Designing a minibinder against a HigA family antidote protein

The target is a HigA family addiction module antidote protein from Lactobacillaceae: MRKIPTTKIGEVLTDEFMKPLGISEDSLATKLNIPTDKVKSILQDNLVITPDLSARLGRLFGVSRNYFLKLQEDIIRRKTTDQL

The starting design is a 93-residue minibinder: SAEIDRRARLFVKGAVAKFEAFRRQLGPDGSIEEALELLAEYVRSMLYYEGIPEEVFDPEALVRLPPPGASEEEVLARLREEAYRQMRAALAQ

Structure prediction before any mutation:
Amino acid sequence: MRKIPTTKIGEVLTDEFMKPLGISEDSLATKLNIPTDKVKSILQDNLVITPDLSARLGRLFGVSRNYFLKLQEDIIRRKTTDQL
Amino acid sequence: SAEIDRRARLFVKGAVAKFEAFRRQLGPDGSIEEALELLAEYVRSMLYYEGIPEEVFDPEALVRLPPPGASEEEVLARLREEAYRQMRAALAQ
């Protein structure tokens, strides 16, 4: 089986959601009703996705409320598994 | 319901945009079929995180859309129809 590429939440948000839908960082901040600095932290993988944030992202992007929580859990699990 | 329709339309908008992005990535020598295969893999990943099983939404149906020689415009029209139909049905479950 091919190794799953190293994936970061910020890359998924940028490449799989924002770019295809034409949503900028500033637009994301407005749509989520949070400061732009917090959006930058999320996109830089410097902020843990909370259940509330996951629900708000899911509503915005039209995916389930747990979508980004599940994605985050998988990314953390892979990083833990890949450590010796 | 109106929420199911909204989510399905956002999915379609995203799928079309990803298809077009894969077309650009592959360049003029890349085939429509190659872009649809990349799209099917992308959709399969989304379905996993959505919790939608392939018995409910078959991503390979997106690869089988066009007859041989179909124009990109025809492929996009069929993609929109099939993606909407399947996602709406999946969300209504």

The binder meets a mostly helical site. Its first helix lies against target P20, L21 and the backbone at R59 and G62. Its second covers target F17, V63, S64 and the stretch from Y67 to D74, and both helices reach target E16. All structures and binding effects here come from computation, not measurement.

Mutations are always in the binder. Each mutant is made from, and compared with, the incumbent, meaning the best design so far.

Q: Comment on whether R to K at position 7, with E to W at position 50, favours or disfavours predicted binding.

A: The pair strongly disfavours predicted binding. In the incumbent, R7 hydrogen-bonds to the target backbone at G62, while E50 does so at S64 and rests against V63 and Y67. The mutant cannot be placed reliably. Disturbing this grip on the target's loop may be the cause, but the mutations cannot be judged separately.

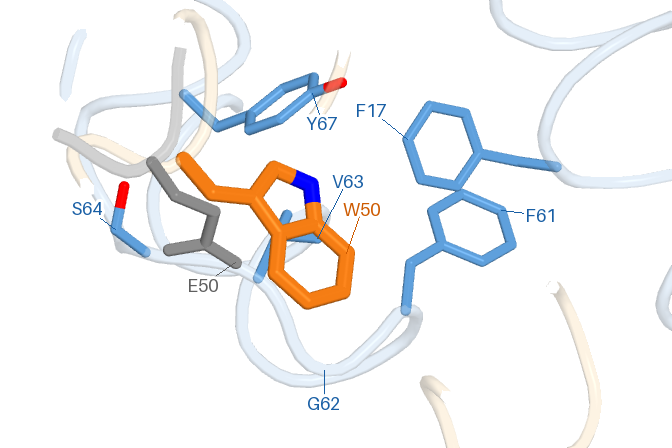
E to W at position 50, overlaid on the earlier pose near target V63, S64 and Y67, with the old side chain gray, the new one orange and target residues blue. The close-ups each come from a single predicted structure, whose polar contacts are dashed; the description keeps to bonds found in a majority of the models.

Q: If we swap in Y to Q at position 42 and Y to F at position 49, does the modelled binder hold on any differently?

A: Yes, it is predicted to lose much of its hold. Both new residues still touch the target, but the hydrogen bonds from position 42 to target E16 and from position 49 to target D74 disappear. Phenylalanine lacks the hydroxyl for the latter. The binder shifts, bringing F49 against target P5 and pulling R7 off target G62 and M46 off target F17.

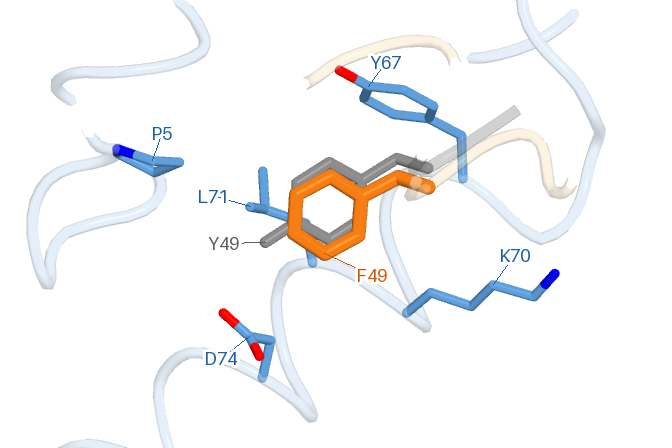
Y to F at position 49, with target P5, Y67, K70, L71 and D74.

Q: Does R to N at position 6, with Y to F at position 49, strengthen predicted binding?

A: No, predicted binding gets far weaker, and no dependable pose emerges. Asparagine may be too short to reach the backbone of target R59 as R6 does, and F49 again has no hydroxyl for target D74. Either could contribute.

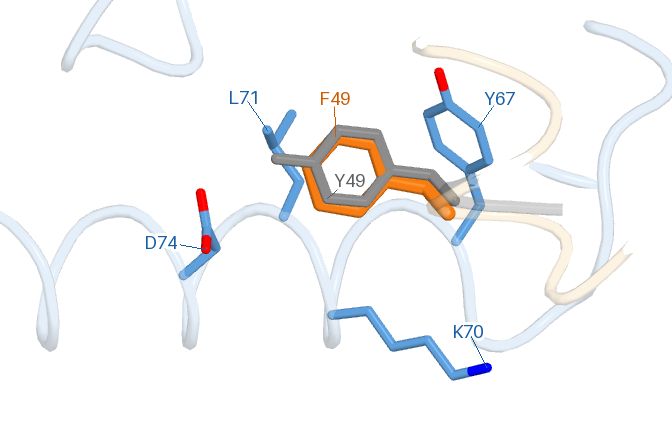
Y to F at position 49, with target Y67, K70, L71 and D74.

Q: Comment on whether A to W at position 17, with V to D at position 56, favours or disfavours modelled binding.

A: The pair favours modelled binding, and this mutant becomes the incumbent. A17 touches only target P20, whereas the broad tryptophan ring covers K19 too. Binder R6 gains a hydrogen bond to the backbone of target L60. Meanwhile, binder K18 gives up target P20 and its salt bridge to E16, and binder Y42 loses its hydrogen bond there. Loop position 56 makes no lasting target contact, so tryptophan is the likelier contributor, though it is not tested alone.

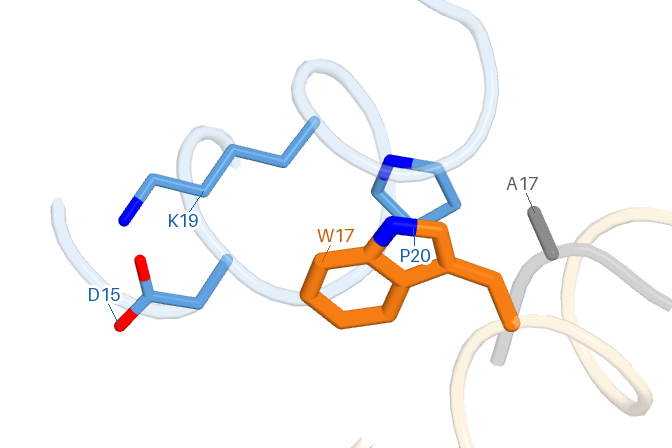
A to W at position 17, with target D15, K19 and P20.

Q: With L to W at position 10 and E to Y at position 41, is the binder expected to hold on any differently?

A: Yes, its predicted hold is far poorer, with no trustworthy placement. L10 makes a hydrophobic contact with target L21, while E41 only grazes target R2. Tryptophan may be too bulky at position 10, although the tyrosine could also be responsible.

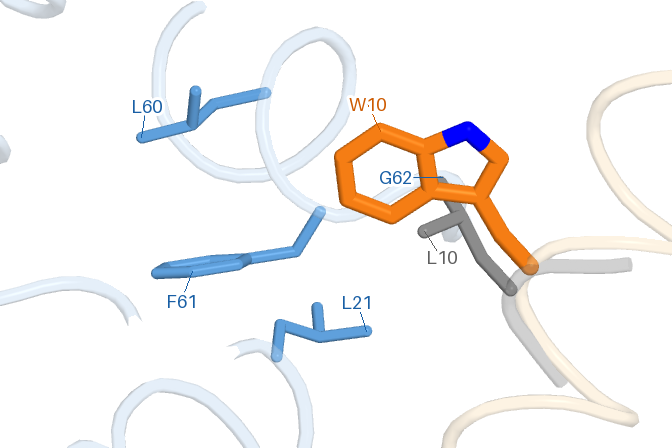
L to W at position 10, with target L21, L60, F61 and G62.

Q: Does R to I at position 7 strengthen binding in the model?

A: No, modelled binding gets much weaker. Isoleucine still sits against target G62, but its hydrocarbon side chain cannot replace arginine's hydrogen bond to that backbone. Binder R6 also loses its bond to target L60. This single mutation suggests that touching the loop is not enough without a polar link.

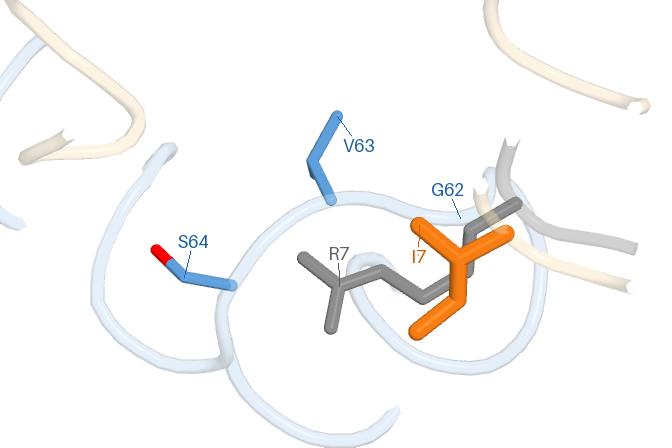
R to I at position 7, with target G62, V63 and S64.

Q: Comment on whether W to R at position 17, with M to Y at position 46, favours or disfavours predicted binding.

A: The pair disfavours predicted binding. R17 stays against target P20 and hydrogen-bonds to its backbone, but no longer covers K19. Y46 adds target V63 to methionine's contacts with F17 and Y67, and binder K18 settles against target E16. The added contacts do not explain the decline, which may reflect the missing tryptophan or a poorer fit at position 46.

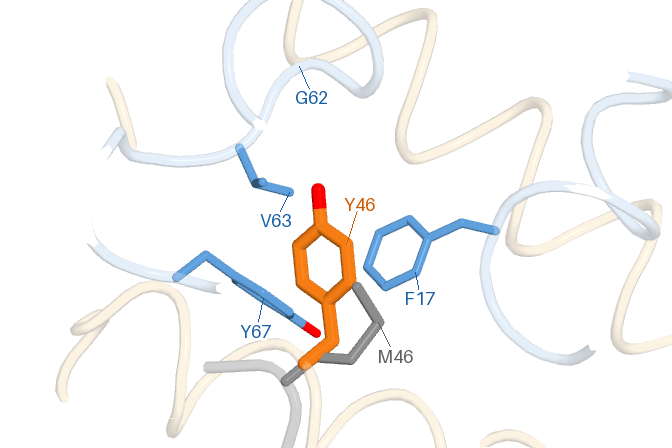
M to Y at position 46, with target F17, V63 and Y67.

Q: If we swap in R to K at position 7 and L to F at position 10, does the predicted hold change?

A: Yes, the binder is predicted to hold on far less well. K7 keeps the positive charge but only brushes the target loop, without the hydrogen bond to G62. F10 touches target G62 instead of L21, and binder R6 loses its bond to target L60. New contacts from binder Y48 to target D74 and binder E50 to target S64 evidently do not compensate.

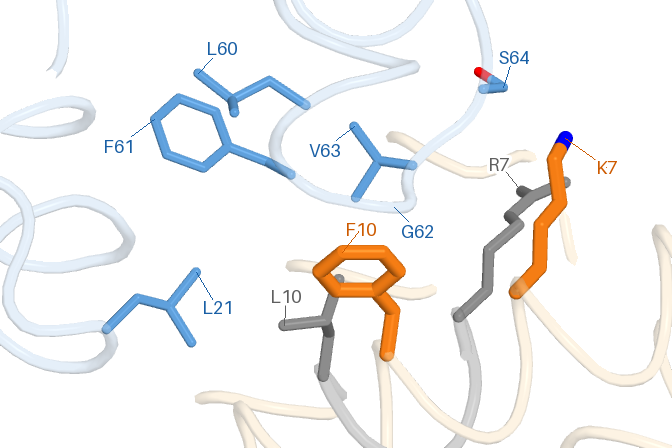
R to K at position 7 and L to F at position 10, with target L21, G62, V63 and S64.

Q: Does R to Y at position 7, with E to Y at position 50, strengthen computed binding?

A: No, computed binding gets far weaker, and the pose becomes uncertain. Both original residues hydrogen-bond to the target loop, at G62 and S64. Tyrosine can form hydrogen bonds too, but its rigid ring may put the hydroxyl in the wrong place.

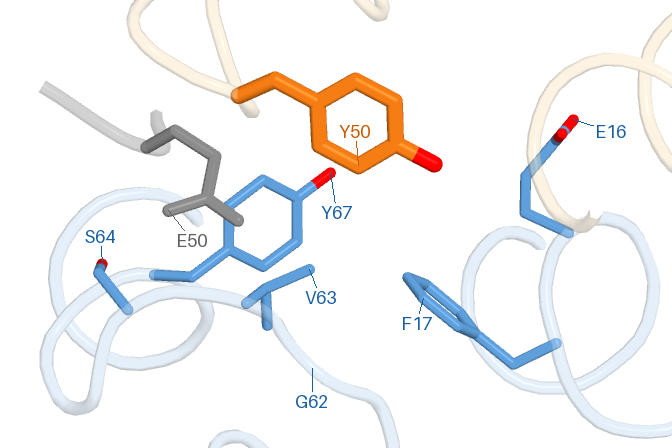
E to Y at position 50, with target G62, V63, S64 and Y67.

Q: Comment on whether K to W at position 18 favours or disfavours predicted binding.

A: It strongly disfavours predicted binding, leaving no reliable pose. K18 only skims target E16 in the incumbent, so lost contacts hardly explain this. A large hydrophobic ring may be a poor neighbour for the target's acidic D15 and E16.

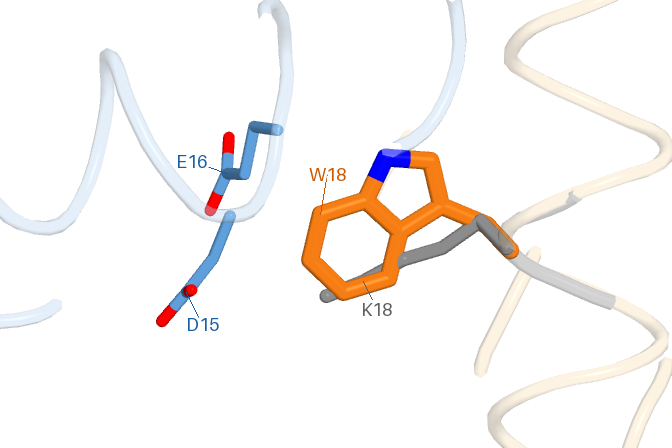
K to W at position 18, overlaid on the earlier pose beside target D15 and E16.

Q: If we swap in Y to I at position 49, does the modelled binder hold on any differently?

A: Yes, it is predicted to lose hold badly, with no convincing placement. Y49 lies against target I4, Y67, K70, L71 and D74, and hydrogen-bonds to D74. Isoleucine has neither the flat ring nor the polar tip, so hydrophobicity alone seems insufficient.

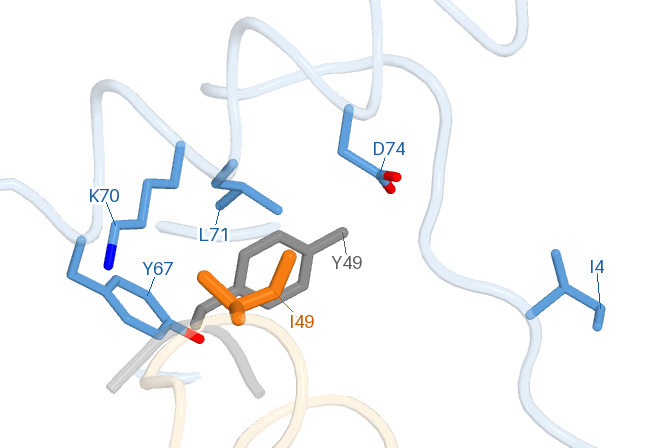
Y to I at position 49, with target I4, Y67, K70, L71 and D74.

Q: Does M to Y at position 46, with Y to D at position 48, strengthen predicted binding?

A: No, predicted binding gets much weaker, and the complex cannot be modelled with confidence. M46 normally nestles against target F17 and Y67, while Y48 leans on target K70 and bonds to it through the binder's backbone. Aspartate removes that ring and puts negative charge near target D74, which may compound any misfit of Y46.

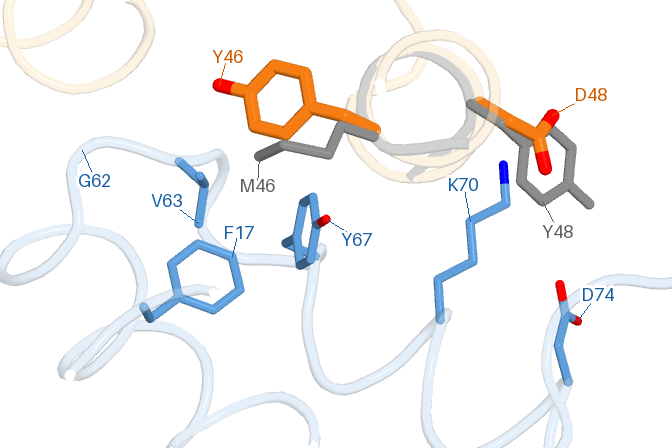
M to Y at position 46 and Y to D at position 48, overlaid on the earlier pose near target F17, Y67, K70 and D74.

Q: Comment on whether R to S at position 7 favours or disfavours modelled binding.

A: It does neither in the model, so the incumbent stays. Serine preserves the contact with target G62 and the hydrogen bond to its backbone, and binder E50 gains contact with target S64. Set beside the isoleucine result, this suggests that the bond matters more than arginine's length or charge.

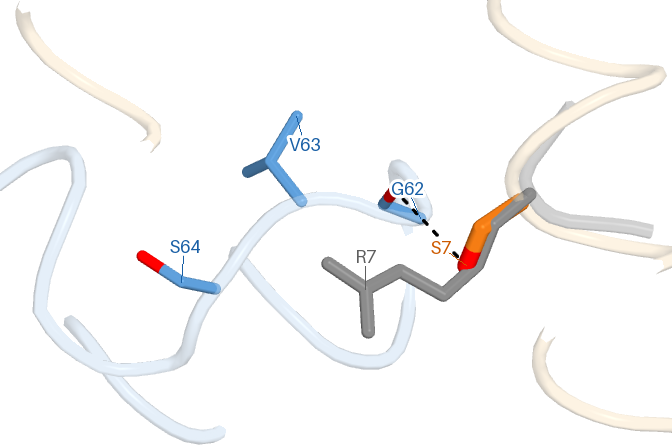
R to S at position 7, with target G62, V63 and S64.

Q: With K to L at position 13 and Y to G at position 49, does the predicted hold change?

A: Yes, the predicted hold is far weaker, and no clear pose is found. K13 touches target L21, as leucine plausibly could. Glycine removes the whole side chain that spans target Y67 to D74 and can also loosen a helix, making it the likelier cause.

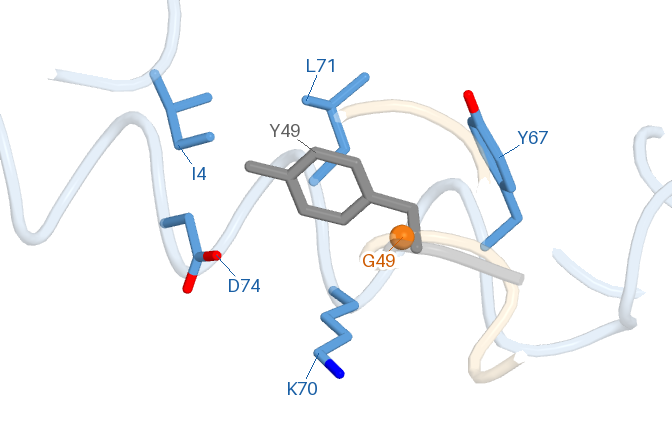
Y to G at position 49, overlaid on the earlier pose near target Y67, K70, L71 and D74.

Q: Does D to E at position 29, with Y to H at position 42, strengthen predicted binding?

A: Yes, it strengthens predicted binding, and both mutations pass into the new incumbent. H42 rests against target E16 as tyrosine does, and loop position 29 has no persistent target contact before or after. A smaller polar ring may suit the acidic neighbour, but the contacts do not account for the gain.

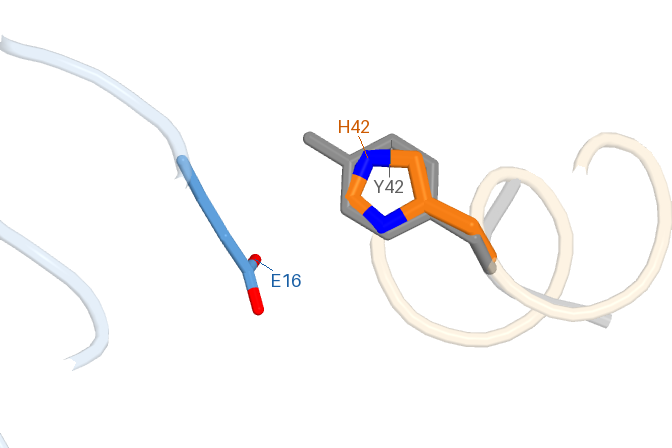
Y to H at position 42, with target E16.

Q: Comment on whether R to I at position 6, with Y to F at position 48, favours or disfavours computed binding.

A: The pair heavily disfavours computed binding and leaves the pose in doubt. Isoleucine cannot supply R6's side-chain hydrogen bond to the backbone of target R59. Phenylalanine could in principle keep Y48's ring contact and backbone bond with target K70, so suspicion falls more on position 6.

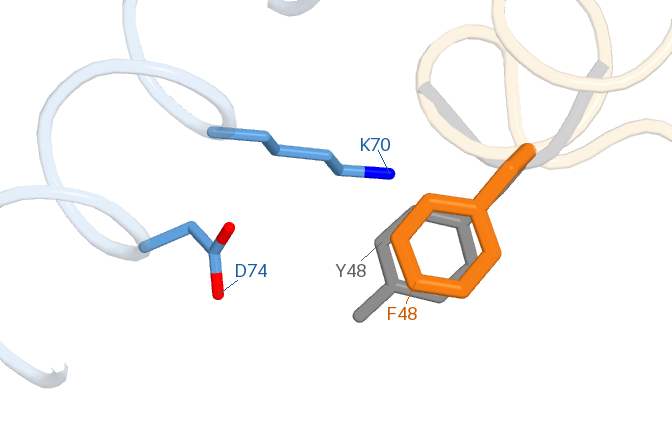
Y to F at position 48, with target K70 and D74.

Q: If we swap in K to R at position 18 and Y to H at position 49, does the modelled hold change?

A: Yes, the binder is predicted to lose some hold. R18 hydrogen-bonds to the backbone of target D15, which lysine only grazes. H49 keeps the bond to target D74 and still touches Y67, K70 and L71, but no longer presses against D74. That retained bond may explain why the decline is milder than in other mutants at position 49.

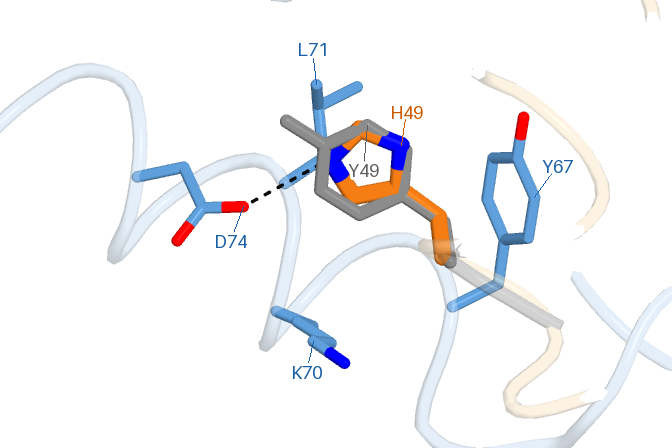
Y to H at position 49, with target Y67, K70, L71 and D74.

Q: Does G to Y at position 14 strengthen predicted binding?

A: Yes, it strengthens predicted binding, and this mutant becomes the incumbent. Glycine scarcely reaches target P20. Tyrosine lies against target F17, P20, L21 and F61 and hydrogen-bonds to the F61 backbone, apparently filling a vacant hydrophobic hollow. Binder K13 leaves target L21, but R7 gains contact with target V63, W17 bonds to the backbone of target D15, and the backbone of Y49 bonds to target S64.

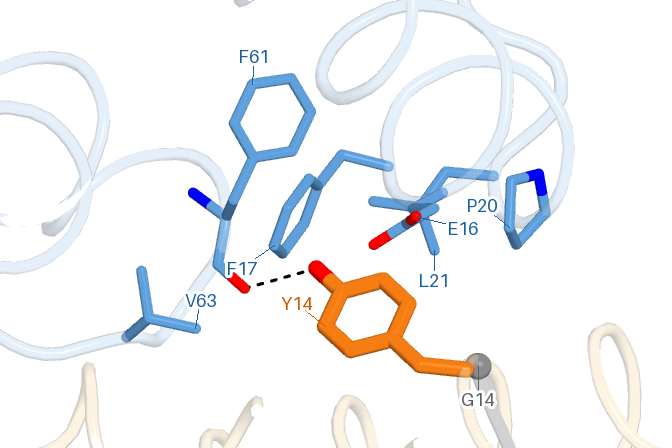
G to Y at position 14, with target F17, P20, L21 and F61.

Q: Comment on whether L to I at position 10 favours or disfavours modelled binding.

A: It does neither in the model, and the incumbent stays. Isoleucine, similar in size and character to leucine, keeps the contact with target L21. Binder W17 loses its bond to target D15 with no evident cost.

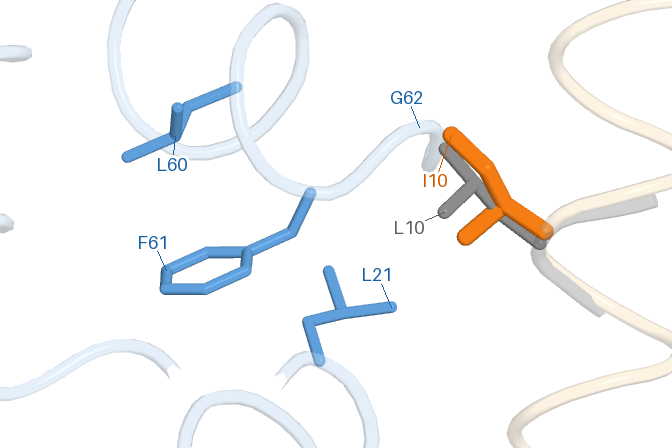
L to I at position 10, with target L21, L60, F61 and G62.

The best design carries G to Y at position 14, A to W at position 17, D to E at position 29, Y to H at position 42 and V to D at position 56. It is predicted to bind far better than the start, with a confidently modelled interface.

Its sequence is: SAEIDRRARLFVKYAVWKFEAFRRQLGPEGSIEEALELLAEHVRSMLYYEGIPEEDFDPEALVRLPPPGASEEEVLARLREEAYRQMRAALAQ

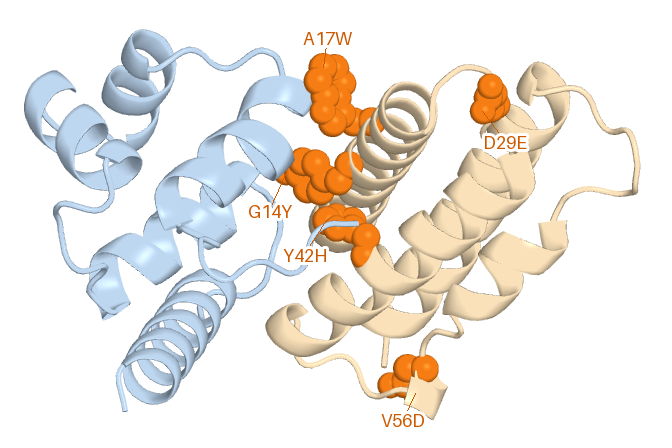
The whole final complex, with the target pale blue, the binder pale orange and side chains that differ from the start as orange spheres.

On the binder's first helix, the predictions favour tyrosine at position 14 for the hollow formed by target F17, P20, L21 and F61, tryptophan at 17 over target K19 and P20, and leucine or isoleucine at 10 against target L21. They also favour hydrogen bonds to the target backbone, from arginine at 6 to R59 and L60, and from arginine or serine at 7 to G62.

On the second helix, they favour tyrosine at 49, whose ring covers target Y67, K70 and L71 while its hydroxyl reaches D74. The best design also has H42 beside target E16, M46 against target F17, Y48 against target K70 and E50 bonded to the backbone of target S64, though none is tested alone.

The clearest things to avoid are isoleucine at 7 or 49 and tryptophan at 18. Aromatic rings at 10, 46 and 50 and replacements for R6 also fare poorly in the predictions, but only in paired mutations, so those warnings are less certain.